# Nanobody variants against a bacterial KaiB domain-containing protein

The target is a KaiB domain-containing protein from bacteria.

Target sequence: MTQQALFKFRLYVAGDALNSVQARTNLTALCLIYLAERHEIEIVDVFLEPKRALSDGIFMTPTLVRLAPMPARSIVGNLSQTQPLLQALGLEVPAL

Starting nanobody (VHH) sequence: QLQLVESGGGLVQAGGSMRLSCAASGTLYYPYMGWHRQAPGKQRELVARISSHSTYYDDSVKGRFTISRDNTKNTVYLQMNSLKVEDTAVYYCAAARDWPSSGSLSYWDYWGQGTQVTVSS

Computed backbone of the complex, before any changes:
């Protein structure tokens, strides 16, 4: 039996800003559908941890970073379009 | 919606053990579950957190407390050994979609009503 890969995400957000709330919601929904029990999501709120966001090189929010699997990939925006997001993250959607 | 119901609290002598349970009901799986506690006059603080791939413990409880999860029962446990008077608090179960690196309580999505743990000398 082959172990499935763990996806590790970091989502940089700006508190309750609309695009940040939408990105958090959209990422969660995608992960629960396609990556159930195979994901971890760390939230970095730039209002609560501004020095960390700056040292990580994050200048726009929301920004999603896939930390695993390698290589790292970044996506800016509220993550509202599921198919482009799945493709950008290297996830294949099963044919229906 | 997710509902969290804690059980297992009560009175225990210092040095004793106690196991807390948190039963989750609802239609959604939440990746992070955790136990927080609030001692009288103090802020609520994270004690332990579990996900499918990691655990976390506050330094004050490492080696004494163990968090575990039974997905078939949708239940999270906190085994507390070598209890101290300073462990006296209301213990709350919580669930979250993700984990805020800041530790902010506002990112925990659901909370139980709490169960009292009292450790007497």
């Amino acid at each position: 039996m082959t172990q499935q890969a763990l996806f590790k995400f970091r989502l940089y957000v700006a508190g309750d800003a609309l695009n940040s709330v939408q990105a958090r919601t959209n990422l969660t929904a995608l992960c629960l559908i396609y990556l159930a029990e195979r994901h971890e999501i760390e939230i970095v709120d730039v209002f609560l941890e501004p020095k960390r966001a700056l040292s990580d090189g994050i200048f726009m929010t929301p920004t999603l970073v896939r930390l695993a699997p390698m290589p790292a990939r970044s996506i800016v925006g509220n993550l509202s379009q599921t198919q482009p997001l799945l493709q950008a993250l290297g996830l294949e959607v099963p044919a229906l | 919606q997710l509902q969290l119901v804690e059980s297992g609290g009560g009175l225990v002598q210092a040095g004793g053990s106690m196991r807390l349970s948190c039963a989750a009901s609802g239609t959604l799986y939440y990746p992070y579950m955790g136990w927080h506690r609030q001692a009288p006059g103090k802020q609520r603080e994270l004690v332990a957190r579990i996900s499918s791939h990691s655990t976390y413990y506050d330094d004050s409880v490492k080696g004494r407390f163990t968090i575990s999860r039974d997905n078939t029962k949708n239940t999270v446990y906190l085994q507390m050994n070598s209890l101290k008077v300073e462990d006296t608090a209301v213990y709350y179960c919580a669930a979250a979609r993700d984990w805020p690196s800041s530790g902010s309580l506002s990112y925990w999505d659901y909370w139980g009503q709490g169960t009292q743990v009292t450790v007497s000398s």

All structures and effects on binding described here are computed, and none has been measured.

## CDR3 and the surface around target Arg24 and Ile43

Round 1 combines P31N in CDR1 with P100Y and Y107Q in CDR3 (numbered sequentially along the chain), and predicted binding is greatly reduced. In the starting baseline, both prolines only graze the target, whereas binder Tyr107 lies against target Arg24, Ile43 and Asp45 and hydrogen-bonds to Arg24 and Asp45. Losing its ring may be costly, but the variant cannot be placed reliably on the target.

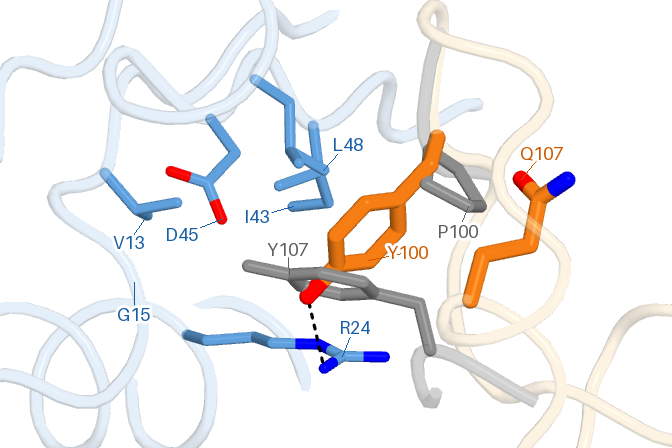
Y107Q and P100Y, with old side chains in gray, new ones in orange, and target residues including Arg24, Ile43 and Asp45 in blue. These views use one predicted model apiece and draw its polar contacts as dashes; the text counts only contacts that most of the models share.

In round 2, D98V and S101Q sharply reduce predicted binding. Binder Asp98 forms a salt bridge with target Arg24, while binder Ser101 hydrogen-bonds to the target's Ile43 backbone, Glu49 and Arg52. No dependable complex emerges, though glutamine may be too long for the polar niche that serine occupies.

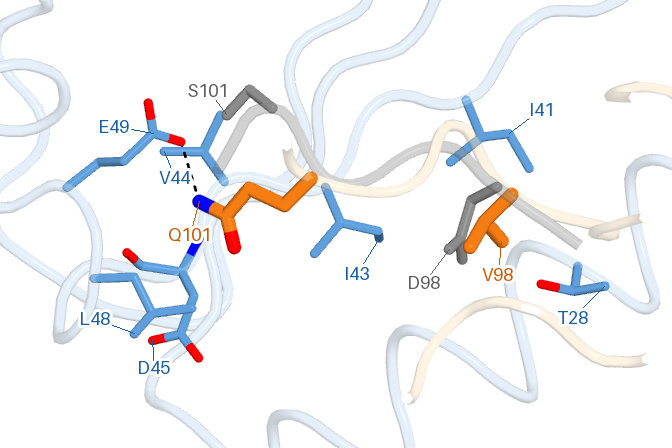
S101Q and D98V near target Ile41, Ile43 and Glu49.

Round 3 introduces S102M, S104L and Y107W, with a large reduction in predicted binding. Binder Ser102 rests on target loop residues Leu48 and Glu49, and binder Ser104 brushes Leu48. All three mutations add bulk and might crowd CDR3, but the variant's position is too uncertain to show this.

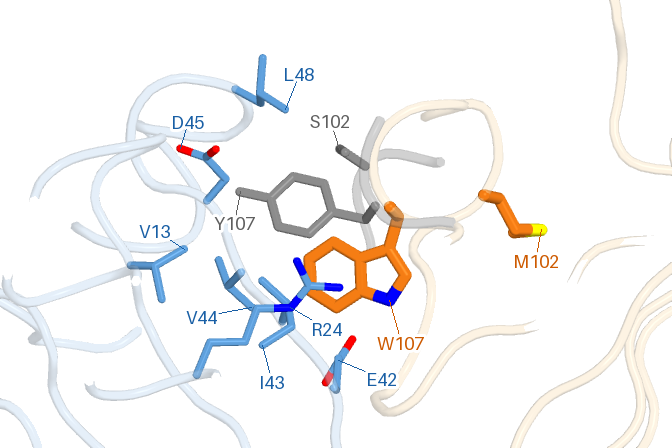
Y107W and S102M, overlaid on the baseline pose, near target Arg24, Ile43, Asp45 and Leu48.

## CDR2 and CDR3 along the target's Glu40 strand

Round 4 pairs H53R in CDR2 with D98V. Predicted binding is improved, and the variant becomes the baseline. Binder His53 contacts target Leu6, Glu40 and the Glu37 backbone; arginine keeps Leu6 and hydrogen-bonds to the target's Gln4 backbone, while binder Ser51 gains a bond to Glu40. Binder Val98 gives up the salt bridge but still touches target Arg24, Ile41 and Ile43, and plausibly suits the isoleucines better than a carboxylate does. Neither mutation can be credited alone, but the tolerance of D98V points to S101Q as the problem in round 2.

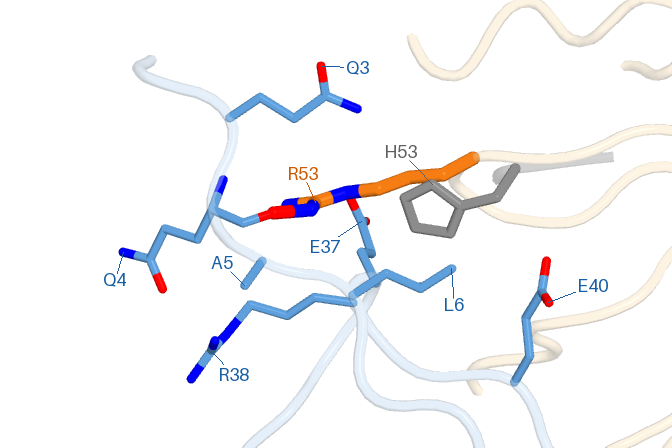
H53R near target Gln4, Leu6, Glu37 and Glu40.

With R53S, S102R and Y107M in round 5, predicted binding is strongly reduced. Binder Ser53 trades the arginine contacts for hydrogen bonds to target Glu40, and binder Arg102 keeps target Glu49 but leaves Leu48. Binder Met107 retains only target Ile43, losing Arg24 and the hydrogen bond to Asp45. The missing ring and hydroxyl may account for part of the loss.

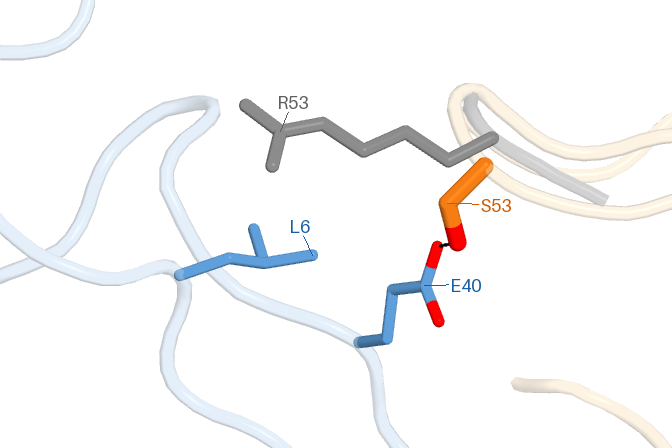
R53S near target Leu6 and Glu40, with the old binder superimposed on the new pose.

Round 6 tests Y29F, R53P and Y107R, which greatly reduce predicted binding. Binder Tyr29, in CDR1, normally leans on target Glu37, but the variant's contacts cannot be assigned. Proline removes the hydrogen-bond donors at binder position 53, and binder Arg107 would bring a positive charge close to target Arg24. Either could contribute.

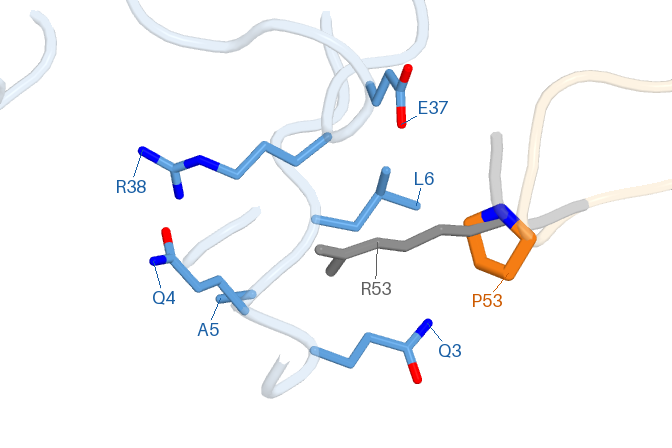
R53P, overlaid on the baseline pose, near target Gln4, Leu6 and Glu37.

In round 7, Y29V, R53S and S102K improve predicted binding, and all three join Val98 in the new baseline. Binder Val29 preserves the contact with target Glu37. Binder Ser53 leaves target Gln4 and Leu6 to hydrogen-bond with Glu40 through both backbone and hydroxyl. Binder Lys102 loses serine's backbone bond to target Glu49 but stays against that residue, where its positive charge may help. Since R53S also appears in round 5, that loss more likely involves Y107M or S102R.

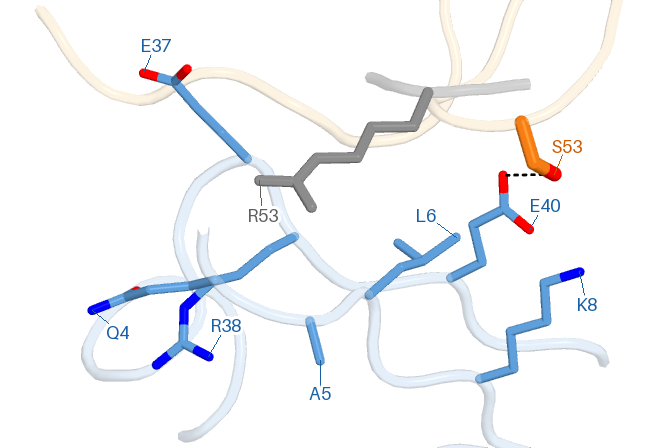
R53S near target Gln4, Leu6, Lys8 and Glu40.

Round 8 applies S51D, W99N and S101Y, and predicted binding is steeply reduced, with no trustworthy placement. Aspartate at binder position 51 would set a negative charge beside target Glu40, serine's hydrogen-bond partner. Binder Trp99 and Ser101 pair backbone to backbone with the target strand at Ile41 and Ile43, an arrangement that a bulky Tyr101 could disturb.

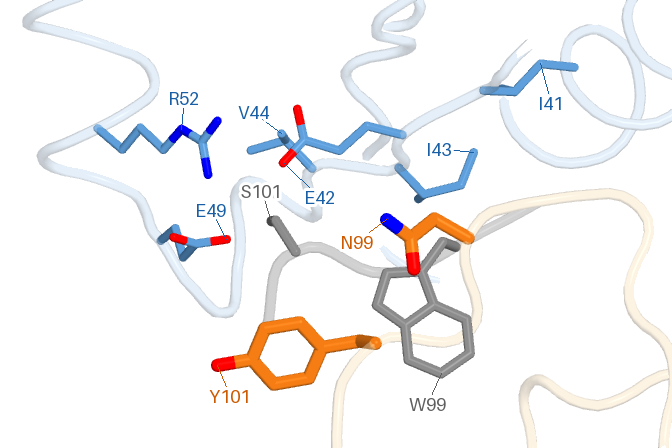
S101Y and W99N, overlaid on the baseline pose, near target Ile41, Ile43, Glu49 and Arg52.

S53N and V98Y, in round 9, bring a large reduction in predicted binding. The baseline uses Ser53 to bond with target Glu40 and Val98 to cover target Ile41 and Ile43. Tyrosine may overfill the latter site, although the modelled complex is too uncertain to confirm it.

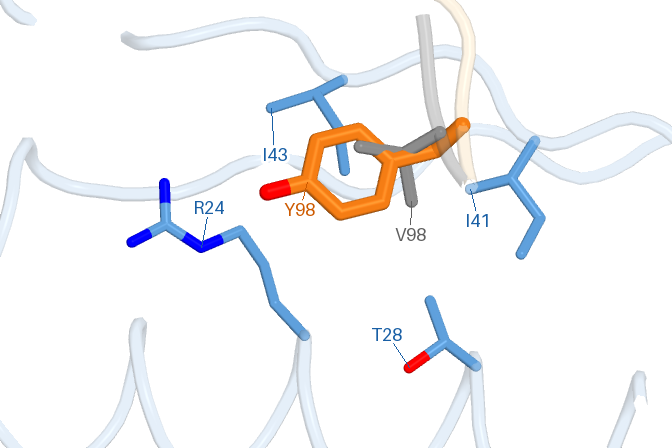
V98Y near target Arg24, Thr28, Ile41 and Ile43.

## The target strand and its flanking helix and loops

Round 10 makes P31I and K102V, leaving predicted binding much reduced. Binder Pro31 sits against target His39, and binder Lys102 against target Glu49. The new contacts are unresolved, but the mutations remove a constraint on CDR1 shape and a complementary charge, either of which may matter.

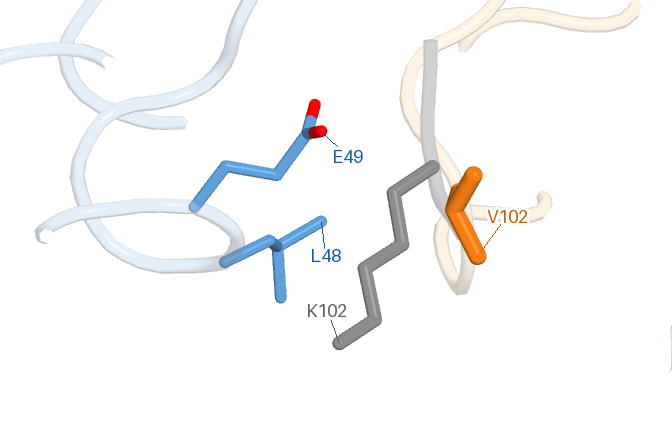
K102V near target Leu48 and Glu49.

Round 11 changes CDR3 with A96G and W99F, and predicted binding is reduced. Binder position 96 makes no lasting target contact in either form. Binder Phe99 keeps the backbone pairing and adds contacts with target Ile41 and Glu42, yet CDR1 loses packing against target Glu37, His39 and Glu40. A more flexible or reshaped CDR3 may shift how the neighboring loop sits.

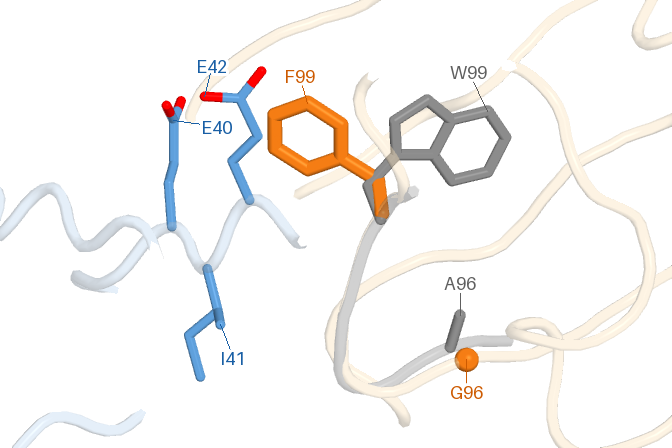
W99F and A96G with target Glu40, Ile41 and Glu42.

In round 12, S52F, S54Y and G103L reduce predicted binding severely. Binder Ser52 nestles against target Leu6 and Glu40 and bonds to the latter through its backbone, while binder Ser54 and Gly103 only skim the target. No reliable arrangement is found; large side chains may obstruct the close approach of these loops.

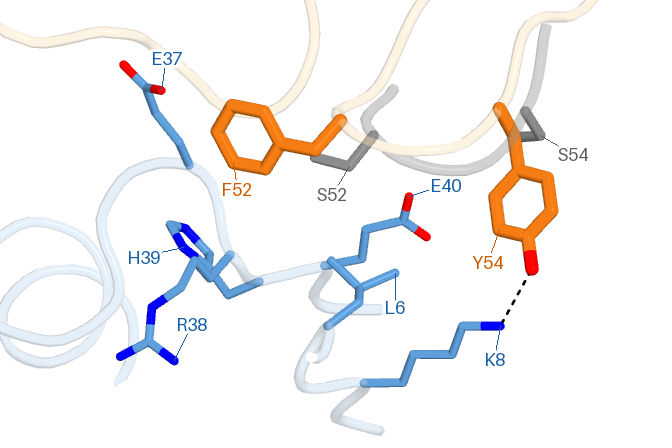
S52F and S54Y near target Leu6, Lys8 and Glu40.

Round 13 combines R97P, W99F and S106A, and the reduction in predicted binding is large. Binder Arg97 touches target helix residues Thr28 and Leu32, despite lying near the like-charged Arg24. Proline removes that charge but keeps only Thr28. Binder Phe99 loses its backbone bond to target Ile43, and binder Tyr32 its bond to target Ile41. Because Phe99 preserves the pairing in round 11, distortion by proline is a reasonable inference.

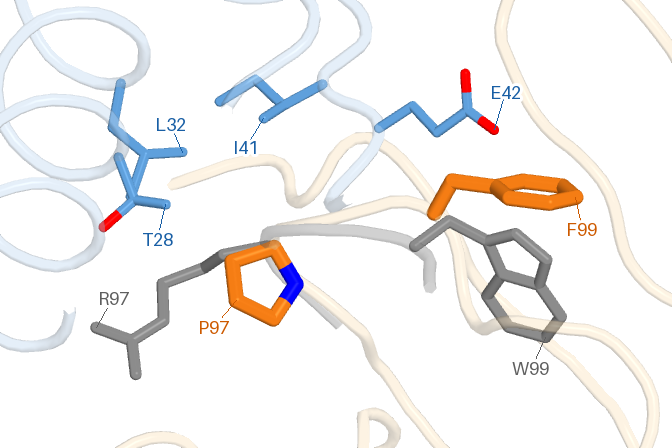
R97P and W99F near target Thr28, Leu32, Ile41 and Glu42.

Y30I and S53Y follow in round 14 and greatly reduce predicted binding. Binder Tyr30 has only a glancing contact with target Leu32, so disruption of the bonds between binder Ser53 and target Glu40 seems the likelier cause. The variant gives no credible complex in which to check this.

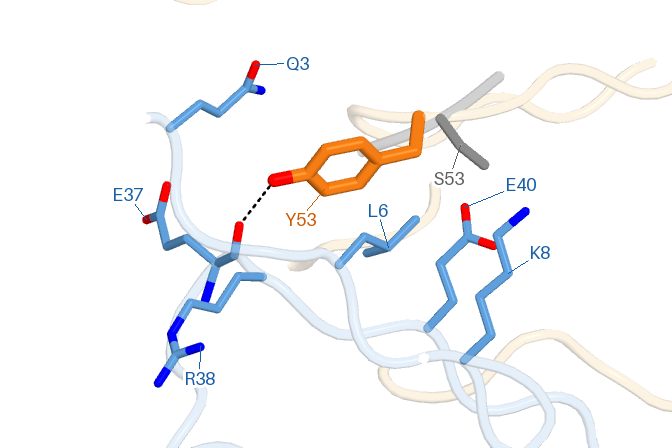
S53Y near target Leu6, Lys8, Glu37 and Glu40.

With V29Y, P100F and K102N in round 15, predicted binding is reduced. Binder Tyr29 touches target Glu37 as valine does, while binder Asn102 is uncharged and scarcely reaches target Glu49. Binder Phe100 engages target Ile43 more than proline does, but binder Tyr107 loses its packing there and Ser101 its side-chain bond to that backbone. The new ring may displace existing contacts.

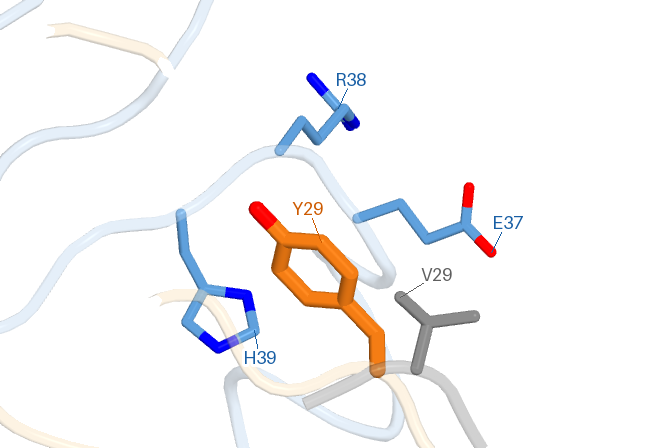
V29Y near target Glu37, Arg38 and His39.

Round 16 introduces S53N, V98L and P100W, and predicted binding is strongly reduced. Binder Asn53 touches target Leu6 and keeps the backbone bond to Glu40, but lacks serine's side-chain bond. Binder Leu98 additionally reaches target Thr28, and binder Trp100 spreads across target Val13, Arg24 and Ile43 as binder Tyr107 loses the latter two. The added hydrophobic contact apparently does not repay these losses.

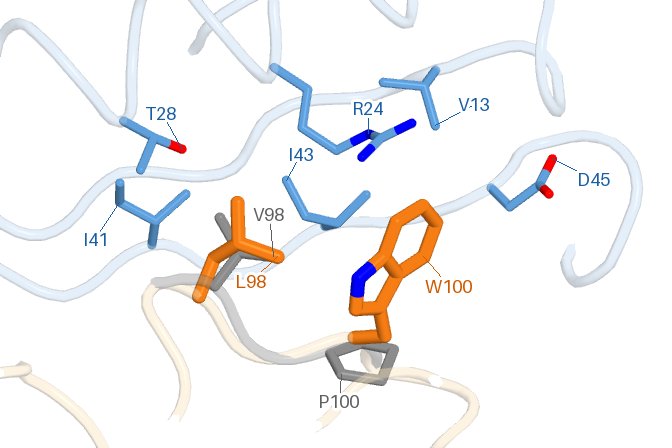
V98L and P100W near target Val13, Arg24, Thr28 and Ile43.

## The whole interface

The best design is the round 7 baseline, which differs from the start by Y29V, H53S, D98V and S102K. Its predicted binding is greatly improved over the start, and its interface is modelled with moderate confidence.

Final nanobody sequence: QLQLVESGGGLVQAGGSMRLSCAASGTLVYPYMGWHRQAPGKQRELVARISSSSTYYDDSVKGRFTISRDNTKNTVYLQMNSLKVEDTAVYYCAAARVWPSKGSLSYWDYWGQGTQVTVSS

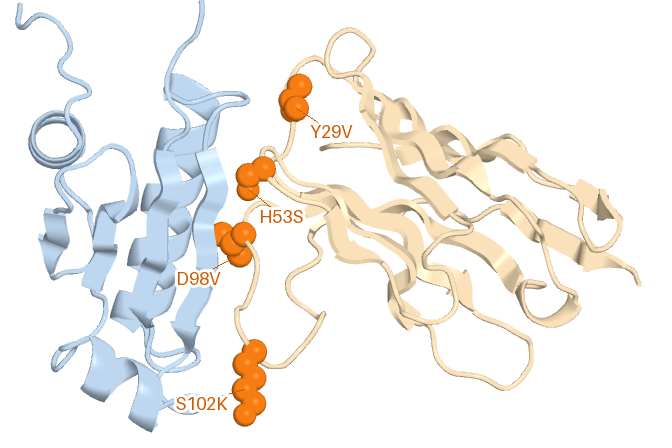
The whole final complex, with the target in pale blue, the binder in pale orange, and side chains that differ from the start as orange spheres.

The predictions favor a binder that follows the target strand from His39 to Ile43. In CDR3, Trp99 and Ser101 supply the backbone pairing, and the small Ser101 hydroxyl also bonds to target Glu49 and Arg52. A compact hydrophobic residue at binder position 98 suits target Ile41 and Ile43, and tyrosine at binder position 107 covers target Arg24 and Ile43. In CDR2, serines 51 to 53 surround target Glu40 with hydrogen bonds. In CDR1, Val29 and Pro31 rest on target Glu37 and His39, and Tyr32 bonds to the target's Ile41 backbone. Lysine at binder position 102 offers a complementary charge to target Glu49.

The predictions disfavor variants that replace binder Tyr107, enlarge Ser101, or put aromatic rings at binder positions 52 to 54, 98 or 100. The same holds for an acid facing target Glu40 and for proline at binder position 53 or 97. Every round changes several residues, so these preferences are inferred from combinations. Taken together, they favor preserving the strand pairing and close polar contacts over adding bulk.